Side-chain substitutions in a nanobody modelled against a HigA antitoxin

The target was a HigA family protein from Bacteroidota, the antidote of a toxin–antitoxin addiction module. The site combined an N-terminal loop, an acidic helix and a neighbouring helical surface of hydrophobic residues and arginines. All structures and outcomes here were computed rather than measured, and these predictions would need testing by experiment.

Target sequence: MNRKIKHNTHPGELFREEIINAYGLTITEVAEMLGVTRPAISNLVNEKAGMSPMMALRIAKVFGGNAALWVRMQATYDLREAESNWENIKLKPYKQAQIA

Starting nanobody: EVQLVESGGGVVQPGGSLRLSCAASGFTIHEYATYWYRQAAGIERELIASITFGGGTRYVDSVKGRFTISRDNSENTMYLQMNSLRAEDTGLYYCARTESYLSSYRVRRPVDLDYWGQGTLVTVSS

The two are predicted to dock like this:
Amino acid sequence: MNRKIKHNTHPGELFREEIINAYGLTITEVAEMLGVTRPAISNLVNEKAGMSPMMALRIAKVFGGNAALWVRMQATYDLREAESNWENIKLKPYKQAQIA
Amino acid sequence: EVQLVESGGGVVQPGGSLRLSCAASGFTIHEYATYWYRQAAGIERELIASITFGGGTRYVDSVKGRFTISRDNSENTMYLQMNSLRAEDTGLYYCARTESYLSSYRVRRPVDLDYWGQGTLVTVSS
């Protein structure tokens, strides 16, 4: 069984597929519902901009759910992106971190 | 730890109904997309329905209009209401979840899932 992570999911993909496309909405309709510009929605769903806390609040208010979940998804995405570059960084642990 | 436990299976006549439950522990059910699969004898598990963290539902064509997936967040439980049952619906029914956040459209094959319940048997016969 292959259990390795195959895809680092950006919150914009989840918003696009699991809310916008699932409800059959257009970018224009979503922007109006959320009180934001069309480019703000377009950049999010095309993964050119991250899920900001304010956007997470707007989405949760209009579509339900939990704003904190969107923020966690963004944090998880960002960490995994950073980990793809992590192996090239050589650092030594500080001795205090090994006290236990 | 993540656990999924199916229940509600049994023997029904064609045209009958059953409601399956999938009790989740170790995670909050509505924070993840969750899935129903079934396995008939001699066949690989097949995806039949999903519900996203946002509440959106998807079904394969063979069960559309007959099966309804839902969840009760206060009971941390997902359900599959199965109506108008047919002989070909006979099999083991599993609920499942991925380890990571994934769009439900990326999940189809059993290898895409990381956590499985033990299954509940549904038999449709006269």
């Amino acid at each position: 069984m292959n259990r390795k992570i195959k895809h680092n999911t950006h919150p914009g993909e989840l918003f696009r597929e699991e809310i916008i496309n699932a409800y059959g909405l257009t970018i224009t309709e979503v922007a109006e519902m959320l009180g934001v510009t069309r480019p703000a929605i377009s950049n999010l769903v095309n993964e050119k901009a991250g899920m900001s806390p304010m956007m997470a609040l707007r989405i949760a208010k209009v579509f339900g759910g939990n704003a904190a979940l969107w923020v966690r998804m963004q944090a998880t995405y960002d960490l995994r992106e950073a980990e793809s570059n992590w192996e090239n960084i050589k650092l030594k642990p500080y001795k205090q971190a090994q006290i236990a | 730890e993540v656990q999924l436990v199916e229940s509600g299976g049994g023997v029904v006549q064609p045209g009958g109904s059953l409601r399956l439950s999938c009790a989740a522990s170790g995670f909050t059910i509505h924070e993840y997309a969750t899935y129903w699969y079934r396995q008939a004898a001699g066949i690989e598990r097949e995806l039949i329905a999903s519900i996203t963290f946002g509440g959106g539902t998807r079904y394969v064509d063979s069960v559309k209009g007959r099966f309804t997936i839902s969840r009760d967040n206060s009971e941390n439980t997902m359900y599959l209401q199965m109506n108008s049952l047919r002989a070909e619906d006979t099999g083991l029914y599993y609920c499942a979840r991925t380890e990571s956040y994934l769009s439900s459209y990326r999940v189809r094959r059993p290898v895409d899932l990381d956590y499985w319940g033990q299954g509940t048997l549904v038999t449709v016969s006269s």

Numbering ran sequentially along each chain. In the starting model, nanobody E31 in CDR1 paired with target R72, F53 in CDR2 lay against a patch including target L69, W70 and M73, and CDR3 spanned the N-terminal loop and acidic helix. Each variant was made from, and compared with, the baseline, the best design up to that point.

The first substitution was G54→L in CDR2, where glycine had only grazed target Y23. The calculation favored it strongly, and it became the baseline. The leucine nestled against target E18, I19 and G64, probably covering surface that glycine had left empty.

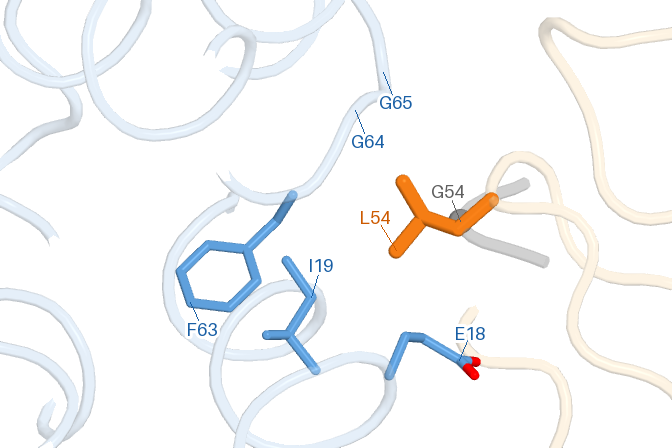
G54→L beside target E18, I19, F63, G64 and G65, with the old residue gray, the new one orange and target residues blue. These views use one predicted model apiece and draw its polar contacts as dashes; the text goes by what most predictions agree on, which may be fewer bonds.

G56→N + V111→E changed a CDR2 and a CDR3 residue, neither in steady contact with the target. The variant ranked higher, and both substitutions were kept. N56 lay against target Y23 and hydrogen-bonded to it, whereas E111 only brushed target R3. The two contributions could not be separated here.

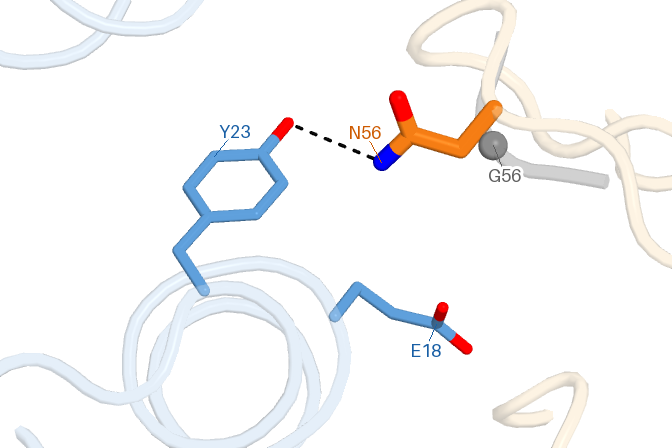
G56→N with target E18 and Y23.

In CDR3, E99→D shortened a glutamate that formed a salt bridge with target K6. The ranking was essentially unchanged, and the baseline stood. Aspartate lost the bridge and scarcely reached target R80, suggesting that the K6 pairing mattered little in this setting.

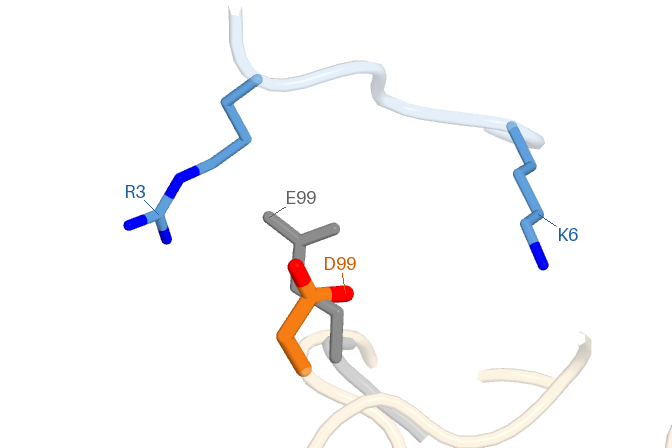
E99→D with target R3 and K6.

N56→V replaced the asparagine bonded to target Y23. It ranked far lower. Valine has no hydrogen-bonding side chain and only skimmed the tyrosine. Since nanobody E111 remained, this supported a contribution from the N56 amide itself, although a branched valine might also have suited the loop poorly.

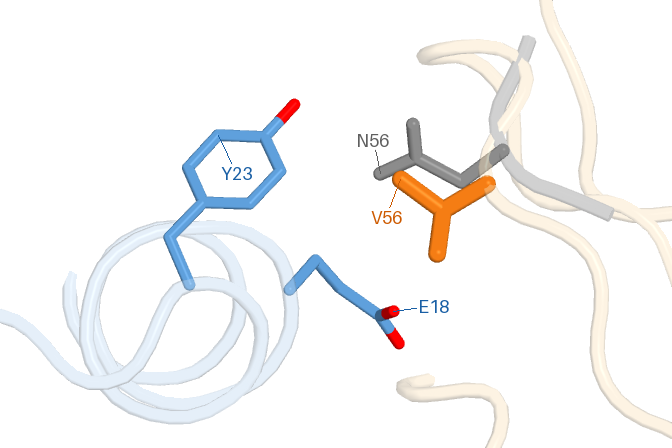
N56→V near target E18 and Y23.

T52→Y + F53→Y altered a threonine in light contact with target E18 and the phenylalanine resting on target L69, W70 and M73. The pair was strongly disfavored. Y52 leaned on E18, Y53 exchanged W70 for target L14, and nanobody L54 lost its contacts with target E18 and G64. Extra bulk at 52 or a hydroxyl in the hydrophobic patch could have disturbed CDR2.

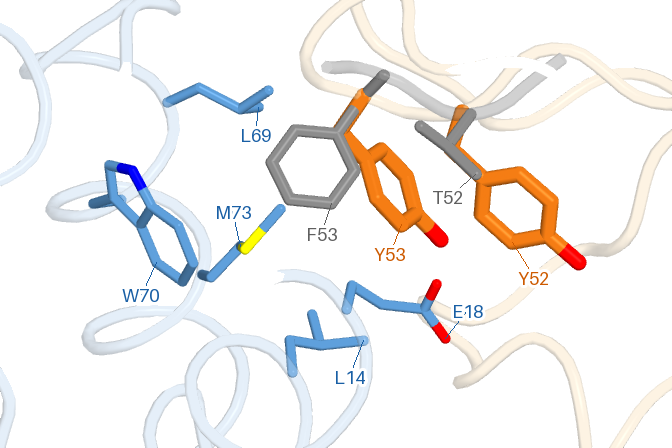
T52→Y + F53→Y among target L14, E18, L69, W70 and M73.

Next came L102→Y, at a CDR3 leucine lying against target H7. This was favored and became the baseline. Tyrosine retained the contact and added a hydrogen bond to the H7 backbone, a plausible source of the gain. Elsewhere, nanobody Y101 reached target T76, and nanobody E99 and D114 formed salt bridges with target R80 and K6, respectively.

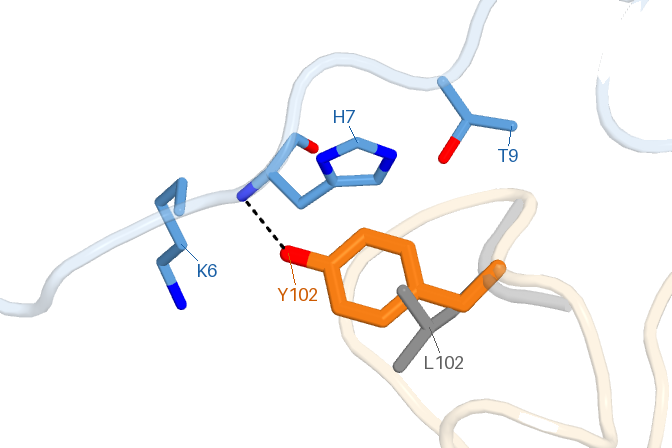
L102→Y alongside target K6, H7 and T9.

S100→F put a ring where serine had lightly touched target T76 and R80. The variant ranked lower. Phenylalanine made fuller contact with both, but the bridge from nanobody E99 to R80 disappeared, as did the contact of nanobody Y101 with T76. Nanobody Y102 also moved its hydrogen bond from target H7 to I5. The ring seemed to win space at its neighbours' expense.

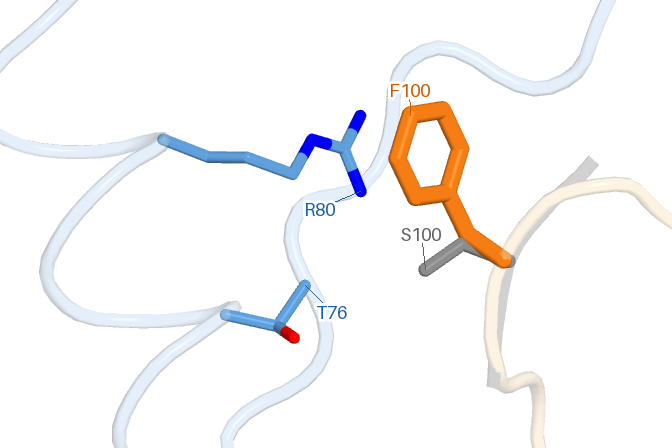
S100→F with target T76 and R80.

Y102→S + Y105→R removed two rings, one on target H7 and the other across target E17 and E18. The calculation disfavored the combination. S102 gave up H7 and only grazed target T9 and L14, while R105 formed a salt bridge with E17. The new charge pair apparently did not make up for the lost aromatic contacts.

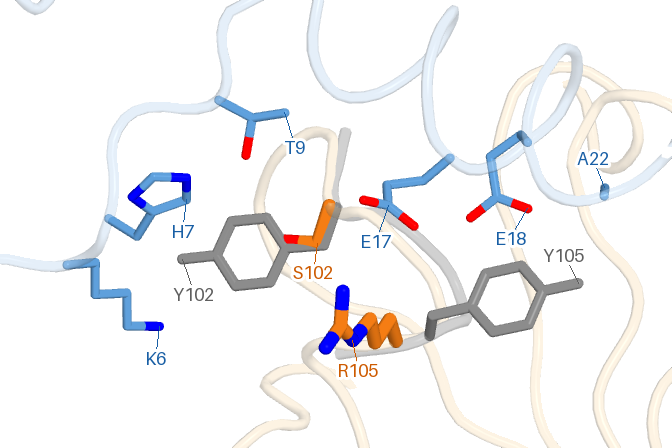
Y102→S + Y105→R with target K6, H7, T9, E17, E18 and A22.

Y101→L changed a tyrosine whose side chain covered target L69, M73 and T76 and whose backbone bonded to target T9. It ranked much lower. Leucine preserved the backbone bond and the M73 contact and reached target L14, but lost L69 and T76. Hydrophobicity alone seemed insufficient without the ring's length and breadth.

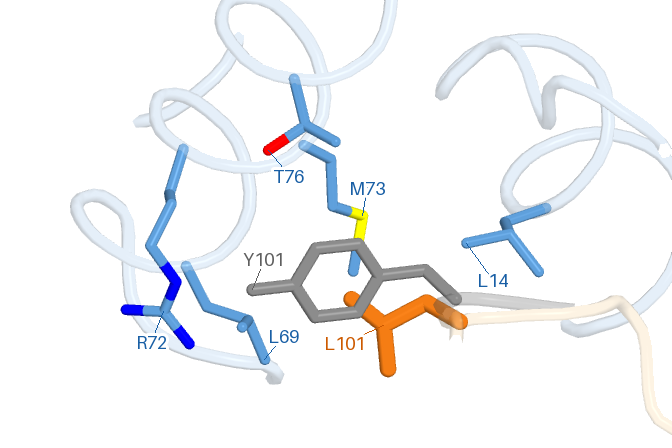
Y101→L among target L14, L69, R72, M73 and T76.

S100→P + Y102→S replaced the serine near target T76 and R80 and the tyrosine bonded to target H7. This variant was heavily disfavored. Proline rested on R80, nanobody E99 lost its bridge to that arginine, and S102 again left H7. Proline may have constrained the loop awkwardly, though its effect was not isolated.

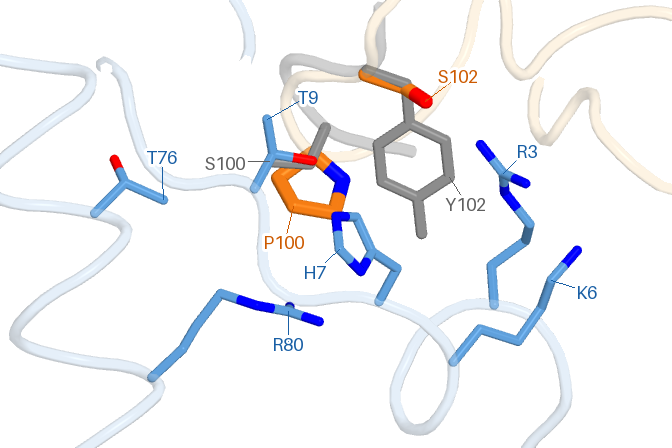
S100→P + Y102→S with target R3, K6, H7, T9, T76 and R80.

In E99→D + Y105→S, the original glutamate touched target K6 and paired with R80, and the tyrosine covered target E17 and E18. The result ranked below the baseline. Both shorter residues kept only glancing contact with those partners. E99→D had been neutral earlier, but that was before the R80 bridge formed, so either loss could have mattered.

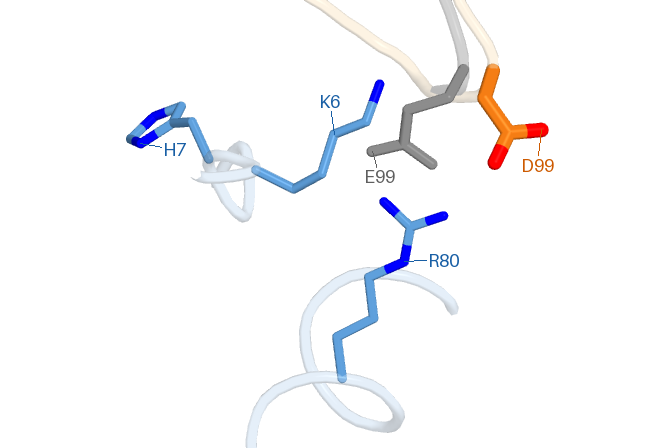
E99→D beside target K6, H7 and R80.

S103→H enlarged a serine that hydrogen-bonded to target E18. The calculation strongly disfavored it. Histidine pressed against target L14 and E18 without that bond, and the backbone bonds from nanobody Y101 to target T9 and from nanobody S104 to E18 were also lost. The ring was probably too large for the loop to sit closely.

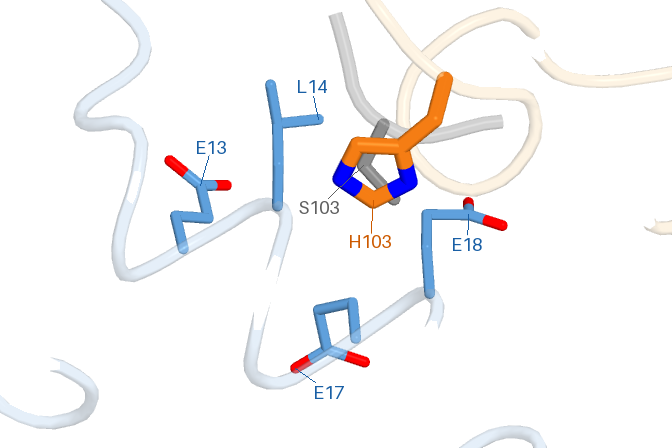
S103→H with target E13, L14, E17 and E18.

S104→R changed the adjacent serine, which held target E18 through both backbone and side chain. It ranked far below the baseline. Arginine kept the backbone bond and formed a salt bridge with E18, so the contacts did not readily explain the drop. A compact hydroxyl may have fitted better than a long, flexible cation.

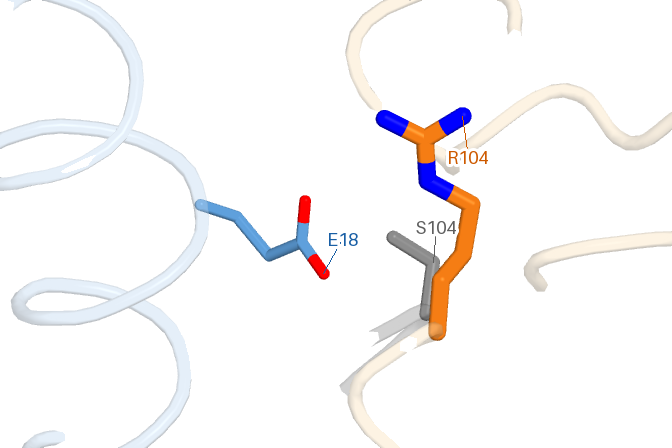
S104→R next to target E18.

S103→G + Y105→K removed the hydroxyl bonded to target E18 and the ring over target E17 and E18. The pair was strongly disfavored. Glycine hardly touched target L14 and E18, and lysine paired with E17. The missing hydrogen bond, greater loop flexibility and lost ring contacts could each have contributed.

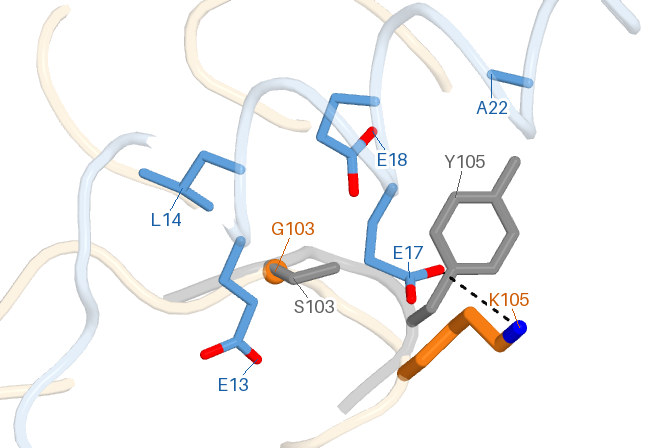
S103→G + Y105→K with target E13, L14, E17, E18 and A22.

R106→Q neutralized an arginine that lay on target H7, hydrogen-bonded to it and paired with target E13. This ranked far lower. Glutamine made no lasting target contact, nanobody Y102 lost its bond to H7, and nanobody Y105 came away from target E18. Arginine's reach and charge probably helped secure this stretch of CDR3.

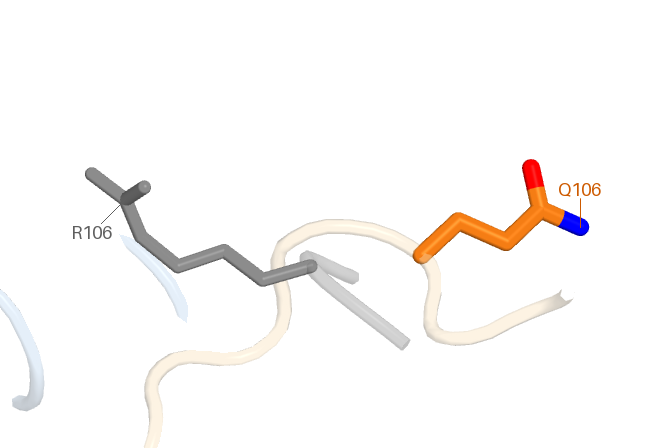
R106→Q, with the old nanobody overlaid on the new pose and no target residue near enough to draw.

E99→D + Y105→I changed the glutamate at target K6 and R80 and the tyrosine on target E17 and E18. The variant was disfavored. Aspartate again barely reached its partners, and isoleucine contacted E17 but not E18. Reduced reach at either position could have accounted for the result.

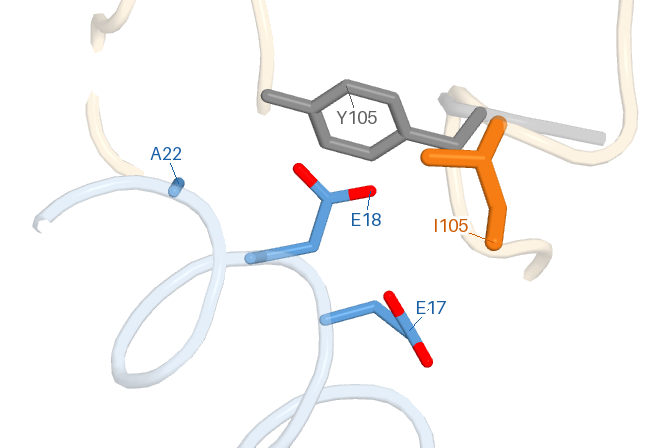
Y105→I near target E17, E18 and A22.

The best design overall carried G54→L + G56→N + L102→Y + V111→E. It ranked far higher than the start, and its interface was predicted with confidence.

Final nanobody: EVQLVESGGGVVQPGGSLRLSCAASGFTIHEYATYWYRQAAGIERELIASITFLGNTRYVDSVKGRFTISRDNSENTMYLQMNSLRAEDTGLYYCARTESYYSSYRVRRPEDLDYWGQGTLVTVSS

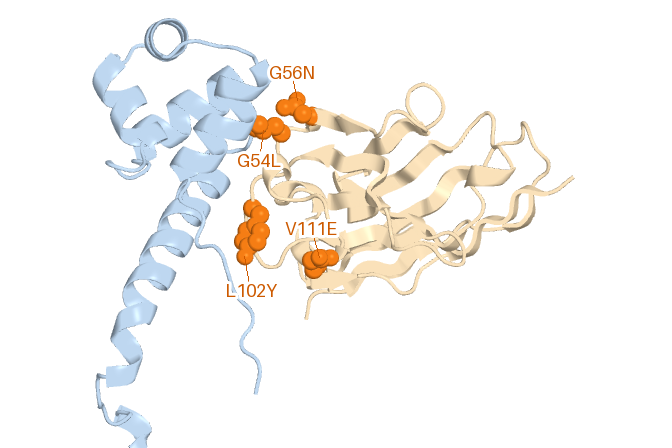
The final complex, with the target pale blue, the nanobody pale orange and side chains that differ from the start as orange spheres.

Against this target, the predictions favored a CDR2 with phenylalanine at 53 on target L69, W70 and M73, leucine at 54 against target E18, I19 and G64, and a hydrogen-bonding amide at 56 for target Y23. In CDR3 they favored tyrosine at 101 for the hydrophobic surface, tyrosine at 102 for target H7, small hydroxyl residues at 103 and 104 for target E18, and arginine at 106 spanning target H7 and E13. Support for keeping nanobody F53, E99 and Y105 came only from paired substitutions, the salt bridges of nanobody E31 and D114 went untested, and E111 was never assessed alone.

The calculation disfavored bulk at nanobody positions 100, 103 and 104, valine at 56, glutamine at 106, and variants that gave up the CDR3 tyrosines. Despite the acidic helix, every variant that added a positive residue at 104 or 105 ranked lower, suggesting that close fit and intact hydrogen bonds counted for more in predicted binding than an extra salt bridge.